Reshaping a minibinder against a lipoprotein export ATPase

The starting design was a 69-residue minibinder that laid three helices against the ATPase subunit of an ABC-type lipoprotein export system from Streptosporangiaceae. Every structure and every shift in binding described here came from computation, with nothing measured.

Target sequence: MAPGPVLACRALSCRAGGRTIIEDLTLELDRAERVALMGPSGSGKTTLPTTLAGLLPPASGRVLVGGVPLDEQPELRAGLALVFQSYGMLSLLTAAENVEVALRAAGRAPREAMRLAAVTLERLRVARFADHPVEELSGGQQQRVAVARALALRPRVLLADEPTAEQDATHRAVVLDELLAVADEGTTLVIATHDPEVAERCDRVIERWSGRGCRWCHGGRRPTWPRPTPARGRGRRSCCCWCPRWRQPRWRSGAPSWRSKRRPGDAGTSWPRWRHQERGWRR

Starting binder: DEEEEYREIIDLLEEEFQEAMEEGDDQKAIQFNNLMYLFKMRMAENNGDDEDLEEYEEDFEEFSEFFAR

Predicted complex (target, then binder):
Amino acid sequence: MAPGPVLACRALSCRAGGRTIIEDLTLELDRAERVALMGPSGSGKTTLPTTLAGLLPPASGRVLVGGVPLDEQPELRAGLALVFQSYGMLSLLTAAENVEVALRAAGRAPREAMRLAAVTLERLRVARFADHPVEELSGGQQQRVAVARALALRPRVLLADEPTAEQDATHRAVVLDELLAVADEGTTLVIATHDPEVAERCDRVIERWSGRGCRWCHGGRRPTWPRPTPARGRGRRSCCCWCPRWRQPRWRSGAPSWRSKRRPGDAGTSWPRWRHQERGWRR
Amino acid sequence: DEEEEYREIIDLLEEEFQEAMEEGDDQKAIQFNNLMYLFKMRMAENNGDDEDLEEYEEDFEEFSEFFAR
């Protein structure tokens, strides 16, 4: 058995919008742990999960998956899933197709992807819209499709950025219950949120304060190099305030333009719905 | 066939990616670029094209670094 943390970062610094927003952070996430990341907008609640998921490189420091630095084995990112706050729906596809595309990108066969999509859409109470184009869905319904998509991947670590923000009280409970339940299956959950009720249902809380100073809200150490605190069940709170300690040389080799791997407009007209003309994909 | 389907998915993702970039929707752009990368890698693996694998990994890293600034 692998006894170490499932996901960790070491001396991690992250930039967004030309500013350092996370500096010198060390965290360890245990298997099947439920962790809340709390803080105001602009505190790194989006950047941190995105960096931990391997979708953004840190400005310095490292992310480790199962003890292995992600920059040494990028393929380990496949065990990480992120629910984006903006949903990330492919506007020309149905709800089911949005889930299936993610599963197919992860290597699932078409029939299995269809089956898993149906099951997870049912769990998130959007199955009746499975064949509807996502543009016909409300924001809350699209958010639940995005959660279903991540659940269907069955990742080792699920990171979610404000995954209940668009829900009424009833569906908020459905989404939160489904997310928290992944830990019963061994998945580690990280939820970025500003909602204390969500944080109370997690095993550990990591908070970032905005404003003038750094402040610990709980008995944790002031973090230049914080020690992980063992989870002690629901409602534990830990406040982590990241202050700039110093500037690292952030320059990495080259930053070429990436904006045109394809030309806009080369696709021509409206995108056809994938109508199974030749199927390995959907069927 | 599977390769043709992957190309159709990649073309769709590229269109959605470009729209996200034009709108300044960073989260969509990051997500769609990741999906494009995954499908491109699968297509290159199926074809045994190691040069494409390296190219796609570099493209993914370059894009990600742009947003990490």
């Amino acid at each position: 058995m692998a006894p170490g943390p499932v996901l960790a970062c070491r001396a991690l610094s992250c930039r967004a919008g030309g500013r350092t927003i996370i500096e010198d952070l060390t965290l360890e996430l245990d298997r099947a742990e439920r962790v809340a990341l709390m803080g105001p907008s602009g505190s790194g609640k989006t950047t941190l999960p995105t960096t931990l998921a391997g979708l953004l490189p840190p400005a310095s420091g490292r992310v480790l998956v199962g003890g292995v630095p992600l920059d040494e084995q990028p393929e380990l990112r496949a065990g990480l899933a992120l629910v984006f706050q903006s949903y990330g729906m492919l506007s020309l596809l149905t709800a089911a197709e949005n889930v299936e595309v993610a599963l197919r990108a992860a290597g699932r066969a078409p029939r299995e992807a269809m089956r898993l999509a149906a099951v997870t859409l049912e769990r998130l109470r959007v199955a009746r819209f499975a064949d509807h184009p996502v543009e016909e869905l409300s924001g809350g319904q699209q958010q639940r499709v995005a959660v279903a998509r991540a659940l269907a991947l069955r990742p080792r670590v699920l990171l979610a950025d404000e995954p209940t923000a668009e829900q009424d009280a009833t569906h908020r409970a459905v989404v939160l219950d489904e997310l928290l339940a992944v830990a019963d299956e061994g998945t580690t959950l990280v939820i970025a949120t500003h909602d204390p009720e969500v944080a109370e249902r997690c095993d550990r809380v990591i908070e970032r304060w905005s404003g003038r100073g750094c402040r610990w809200c709980h008995g944790g150490r002031r973090p230049t190099w914080p020690r992980p605190t063992p989870a002690r069940g629901r409602g534990r709170r830990s406040c982590c305030c990241w202050c700039p300690r110093w500037r690292q040389p952030r320059w990495r080799s080259g930053a070429p333009s990436w904006r045109s791997k394809r030309r806009p407009g080369d696709a021509g007209t409206s995108w056809p719905r994938w109508r199974h003309q030749e199927r390995g994909w959907r069927r | 066939d599977e390769e043709e389907e992957y190309r159709e998915i990649i073309d769709l993702l590229e269109e959605e990616f470009q729209e996200a970039m034009e709108e300044g929707d960073d989260q969509k752009a990051i997500q769609f670029n990741n999906l494009m990368y995954l499908f491109k890698m699968r297509m290159a693996e199926n074809n045994g094209d190691d040069e494409d694998l390296e190219e796609y990994e570099e493209d993914f890293e370059e894009f990600s670094e742009f947003f990490a600034r």

On the binder's first helix, Glu5 formed a salt bridge with the target's Arg104, while Ile9 and Leu12 leaned on a group of target tryptophans. On the second, Gln27 and Gln31 hydrogen-bonded to the target loop running from Phe84 to Gly88, and Phe39 and Arg42 met the helix around Ala105. The third helix set Phe63 and Phe66 against the target's Trp258. Each mutant was built on the baseline, the best design up to that point, and compared with it. Mutations are always in the binder, and the partners they touch belong to the target.

The first mutant combined leucine 12 to phenylalanine, tyrosine 37 to valine and phenylalanine 66 to methionine, and was predicted to impair binding severely. Leu12 had nestled among Leu92, Leu93, Trp271 and Trp274, where a rigid ring may be hard to fit. Tyr37 had only grazed Arg77, and Phe66 had rested on Trp258. The model could not place the mutant reliably, so its new contacts are unknown.

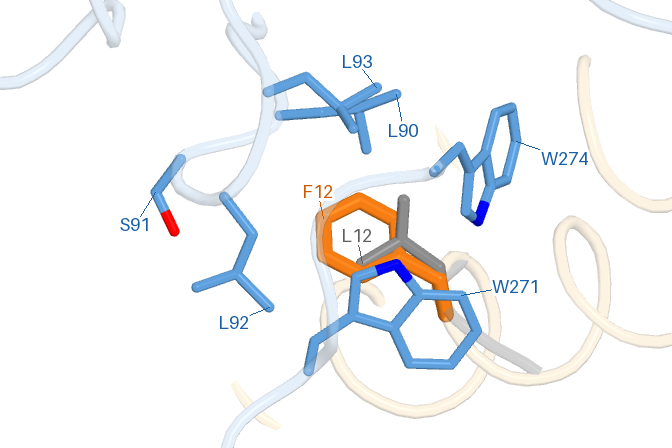
Leucine 12 to phenylalanine, overlaid on the baseline pose near Leu92, Leu93, Trp271 and Trp274, with the old side chain gray, the new one orange and target residues blue. Each close-up shows one of several predicted models, with close polar atoms joined by dashes; a bond that most other predictions lack is treated as absent in the text.

Asparagine 33 to glycine, phenylalanine 39 to arginine and phenylalanine 63 to leucine made a binder far less likely to bind, by the model, with no dependable placement. Phe39 had covered Val101, Arg104 and Ala105, so arginine would bring positive charge to a largely nonpolar patch beside another arginine. Asn33 had no lasting partner, though glycine can weaken a helix, and Phe63 had touched Trp258.

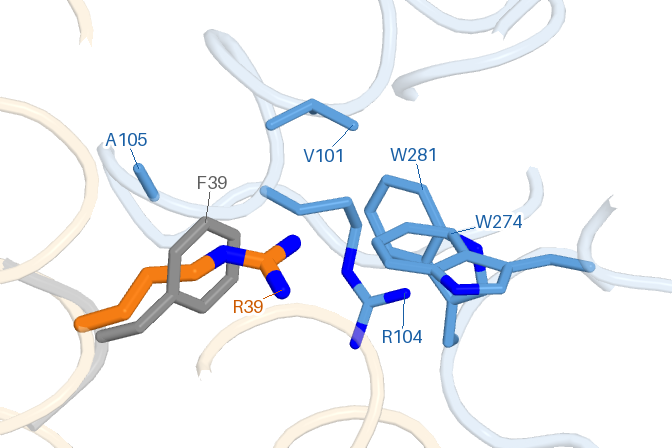
Phenylalanine 39 to arginine, overlaid on the baseline pose beside Val101, Arg104 and Ala105.

Next came isoleucine 9 to leucine with aspartate 59 to leucine, which was far inferior by the score. Ile9 had reached both Trp274 and Trp281, but leucine kept only Trp281, and the binder moved. Position 59 stayed clear of the target in both forms. Isoleucine's shape may matter here, although the mutations were not tested separately.

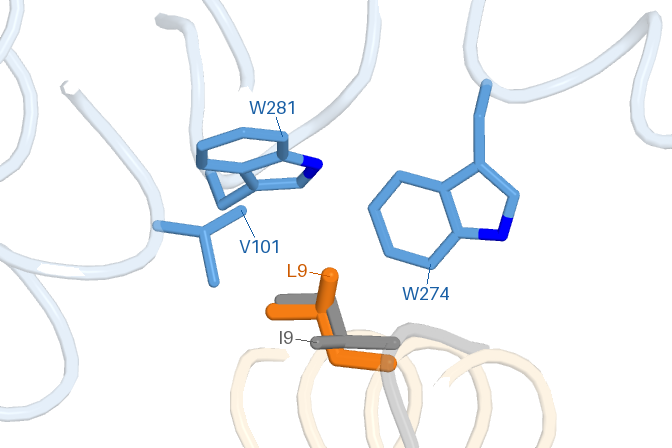
Isoleucine 9 to leucine, with Val101, Trp274 and Trp281.

Changing isoleucine 30 to tyrosine, serine 64 to tryptophan and phenylalanine 67 to tyrosine was predicted to impair binding greatly. Tyr30 still met Thr50, Leu55 and Leu56, and Tyr67 found Trp251. Trp64 lay against Gly54, Leu55 and Pro57 but lacked the serine's hydrogen bond to the Leu55 backbone. The added bulk may have nudged the binder out of position.

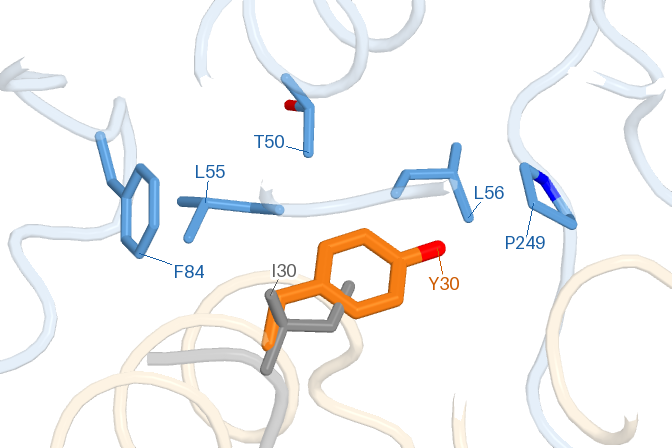
Isoleucine 30 to tyrosine, with Thr50, Leu55, Leu56 and Phe84.

With glutamate 5 to lysine, leucine 13 to valine and phenylalanine 63 to leucine, the design was much less likely to bind, by the model. It docked differently. Lys5 gave up the salt bridge to Arg104 and the contacts with Trp281, and Leu63 let go of Trp258, while Val13 stayed on Leu90. Reversing the charge next to an arginine is the likeliest culprit.

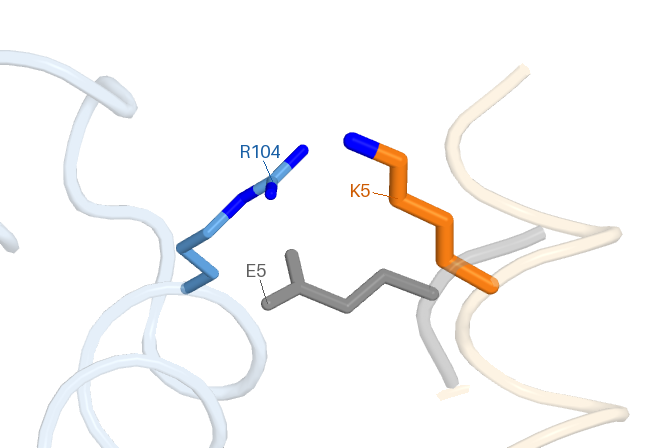
Glutamate 5 to lysine beside Arg104, with the old binder overlaid on the new pose.

Isoleucine 9 to valine and glutamate 65 to aspartate scored as far inferior, leaving no trustworthy model of the complex. Each removed just one carbon. Since Glu65 had merely brushed Pro57, suspicion falls on position 9, where valine may be too short to span Trp274 and Trp281.

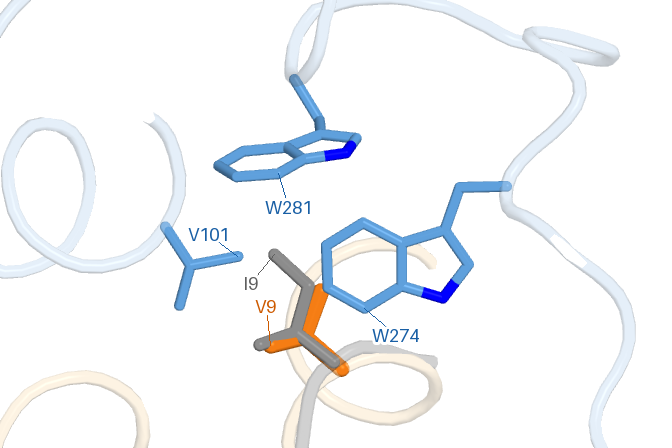
Isoleucine 9 to valine, overlaid on the baseline pose near Val101, Trp274 and Trp281.

A mutant carrying glutamate 14 to aspartate, tyrosine 37 to tryptophan and phenylalanine 66 to isoleucine was predicted to impair binding. The shorter Asp14 lost the salt bridge to Arg262, and Ile66 no longer reached Trp258. Trp37 settled against Arg77, as aromatic rings often do with arginine, but this apparently did not make up the difference.

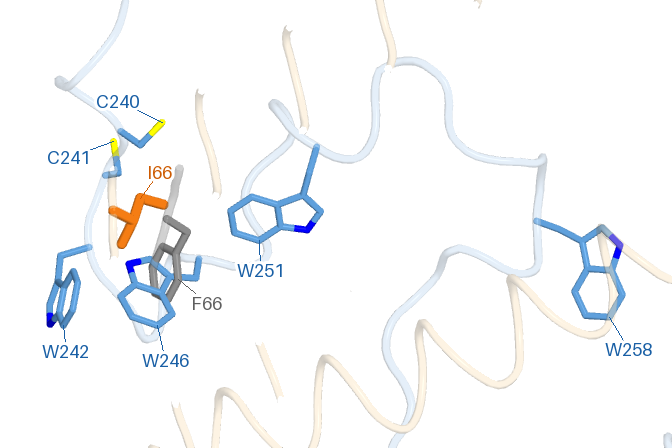
Phenylalanine 66 to isoleucine, with Trp246, Trp251 and Trp258.

Glutamine 18 to arginine, phenylalanine 39 to tyrosine and phenylalanine 63 to leucine left predicted binding about the same, and the baseline was kept. Arg18 dropped the backbone hydrogen bonds to Arg259 and Arg262, and Leu63 lost Trp258. Tyr39 kept a ring over Val101 and Ala105 and added a hydrogen bond to the Val101 backbone, while the binder's Asp25 and Gln31 gained bonds to Ser86. Gains may have offset losses, and Leu63 was evidently tolerable in this company.

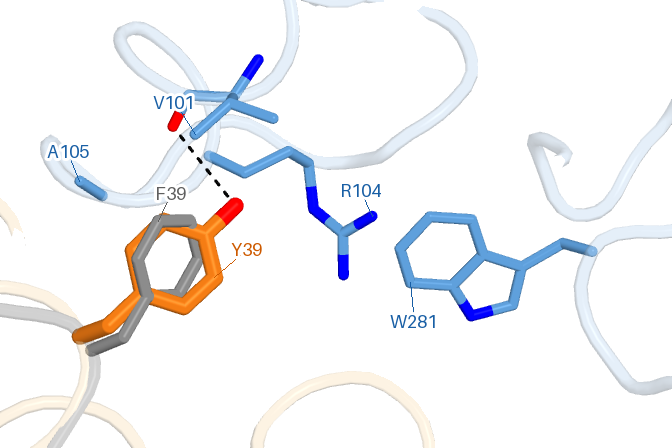
Phenylalanine 39 to tyrosine, with Val101, Arg104 and Ala105.

Lysine 28 to arginine, leucine 35 to valine and phenylalanine 60 to leucine were together far inferior by the score, and the binder found no convincing position. Lys28 and Leu35 had been only marginally in contact, while Phe60 had lain against Arg77. Losing that ring could matter, as could valine's poorer fit in a helix, but the contacts do not settle it.

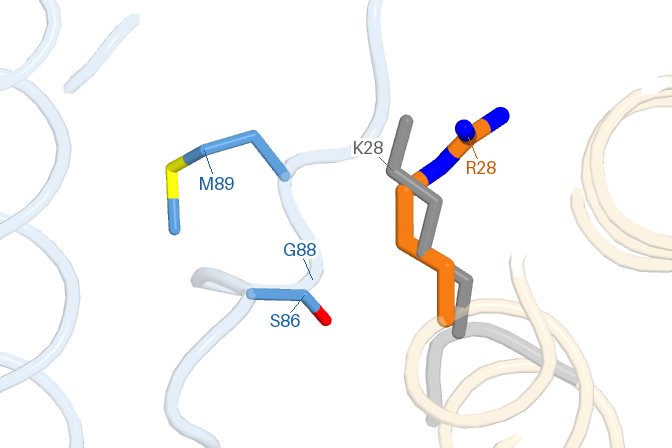
Lysine 28 to arginine, overlaid on the baseline pose near Ser86, Gly88 and Met89.

The combination of glutamine 31 to serine, arginine 42 to tyrosine and phenylalanine 67 to valine was predicted to impair binding sharply. Ser31 still touched Phe84 but lost the hydrogen bond to the Gly88 backbone. Tyr42 kept only Gly107, surrendering arginine's bonds to the Ala105 and Ala106 backbone. Val67 rested on Leu56. Long polar side chains seem better suited to reaching those backbone groups.

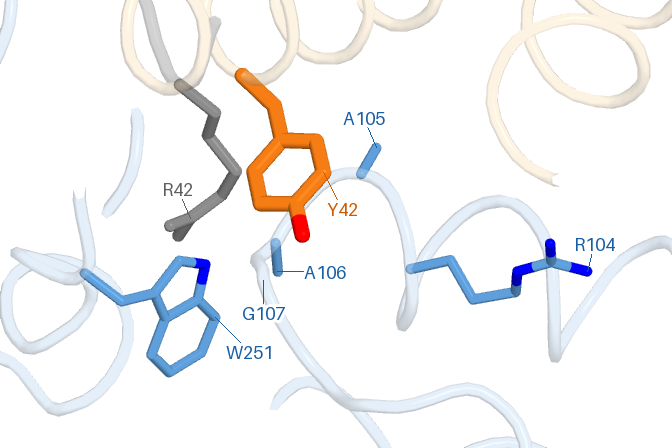
Arginine 42 to tyrosine, with Ala105, Ala106 and Gly107.

Leucine 38 to glutamine with glutamate 55 to lysine was predicted to improve binding, and both were carried into a new baseline. Gln38 sat on Ala105 as leucine had, and position 55 had no regular partner before or after. Elsewhere, the binder's Leu35 gained Val101, while Leu12 lost Trp271 and Ile30 lost Thr50. These contacts do not explain the gain. Lysine might ease repulsion within the very acidic third helix, but neither mutation was tested alone.

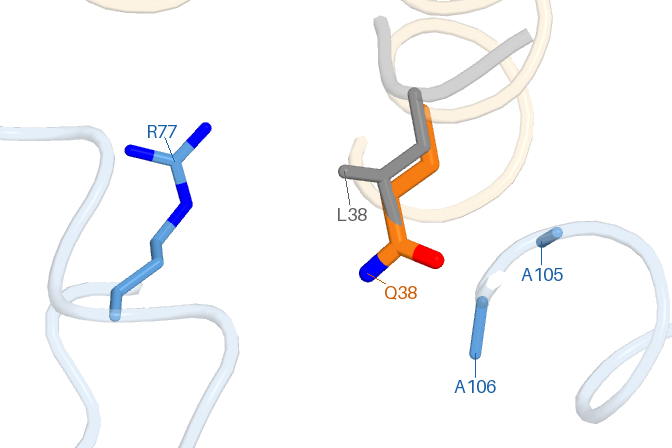
Leucine 38 to glutamine, with Arg77, Ala105 and Ala106.

Leucine 12 to serine, arginine 42 to tryptophan and phenylalanine 67 to alanine left the design far less likely to bind than this baseline, by the model. No reliable complex emerged. A small polar serine would leave Leu92, Leu93 and Trp274 uncovered, and tryptophan could hardly reproduce arginine's backbone hydrogen bonds. Phe67 had only skimmed Leu56.

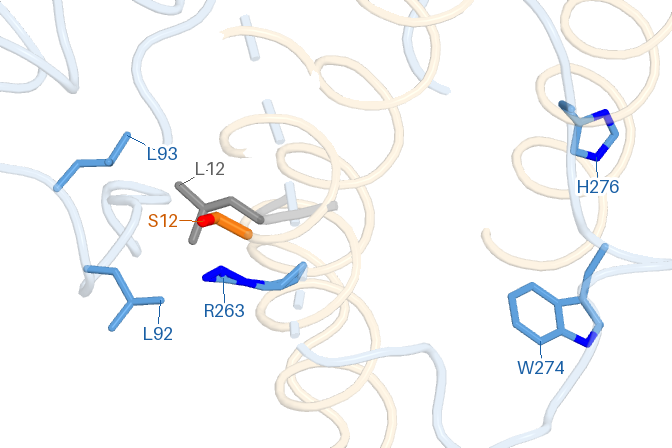
Leucine 12 to serine, with Leu92, Leu93 and Trp274.

Another mutant joined glutamine 31 to arginine, arginine 42 to serine and phenylalanine 60 to leucine. It was greatly inferior by the score and could not be docked with confidence. In the baseline, Gln31 hydrogen-bonded to Arg149 as well as Gly88, so an arginine there would face a like charge. The other mutations removed the long side chain that reached Ala105 and Ala106 and the ring against Arg77.

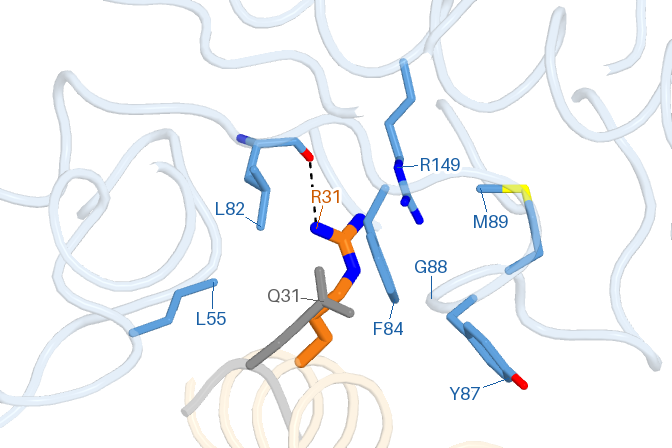
Glutamine 31 to arginine, with Phe84, Gly88 and Arg149.

Isoleucine 9 to glutamate, leucine 12 to phenylalanine and phenylalanine 39 to tyrosine brought a large predicted impairment of binding, again with an uncertain placement. Tyr39 had been tolerated earlier, which points toward the first helix. Glutamate would put a charge against Trp274 and Trp281, and phenylalanine might crowd Leu92 and Leu93.

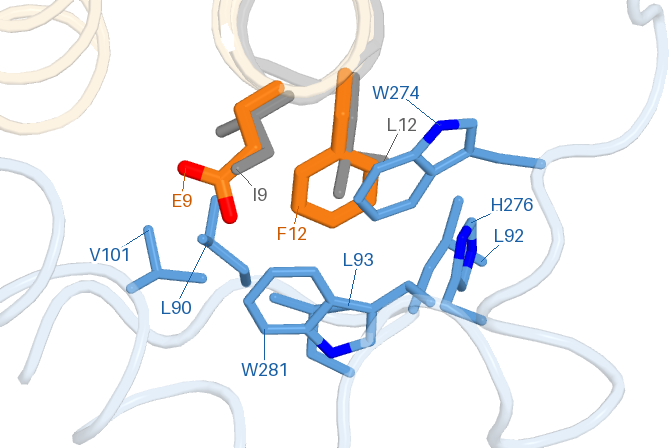
Leucine 12 to phenylalanine and isoleucine 9 to glutamate, overlaid on the baseline pose near Leu92, Leu93, Trp274 and Trp281.

Leucine 13 to isoleucine, phenylalanine 66 to tyrosine and phenylalanine 67 to leucine made the design more likely to bind, by the model, and all were kept. In the baseline, Phe66 had drifted to glancing contact with Arg252 and Ser253, whereas Tyr66 lay against Trp258. Ile13 held Leu90, and Leu67 remained at the fringe of Leu56. As the binder resettled, its Leu12 regained Trp271. The restored tryptophan contacts plausibly helped, though no single mutation can take the credit.

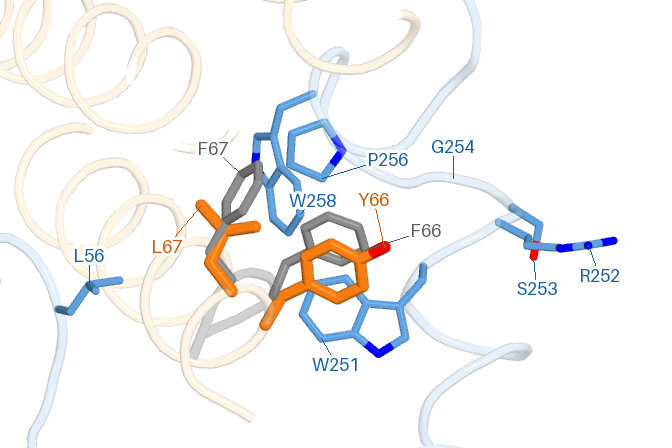
Phenylalanine 66 to tyrosine and phenylalanine 67 to leucine, with Leu56, Arg252, Ser253 and Trp258.

That mutant was the best overall. It carried Ile13, Gln38, Lys55, Tyr66 and Leu67, had a confidently modelled interface, and was far superior to the start by the score.

Final binder: DEEEEYREIIDLIEEEFQEAMEEGDDQKAIQFNNLMYQFKMRMAENNGDDEDLEKYEEDFEEFSEYLAR

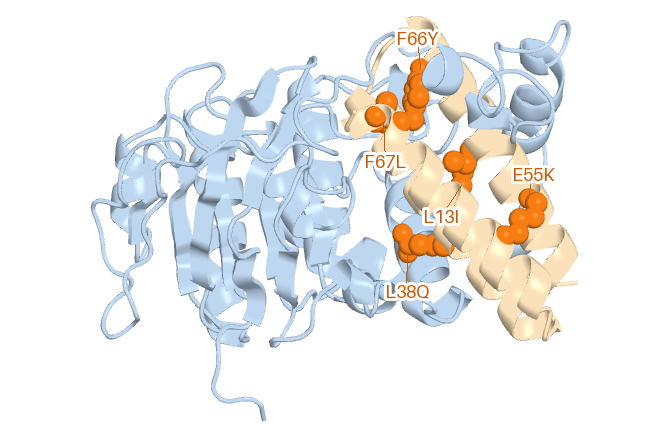
The final complex, with the target pale blue, the binder pale orange and side chains that differ from the start as orange spheres.

For this target, the predictions favor a first helix with an acid at position 5 facing Arg104, isoleucine at 9 and leucine at 12 against the patch around Trp274, and an aliphatic residue at 13 on Leu90. On the second helix they favor glutamines at 27 and 31 along the Phe84 loop, an aromatic ring at 39 over Val101 and Ala105, and arginine at 42 beside Ala106. On the third they favor a ring at 60 against Arg77, a small hydrogen-bonding residue at 64 by Leu55, and a ring at 66 on Trp258.

Because mutations came in groups, these preferences are inferences. The predictions argue against positive charge at 5, 31 or 39 near the target's arginines, extra bulk at 30 and 64 together, and replacing Ile9, Leu12 or Arg42, where every mutant tried fared far worse, even with chemically similar substitutes at 9 and 12.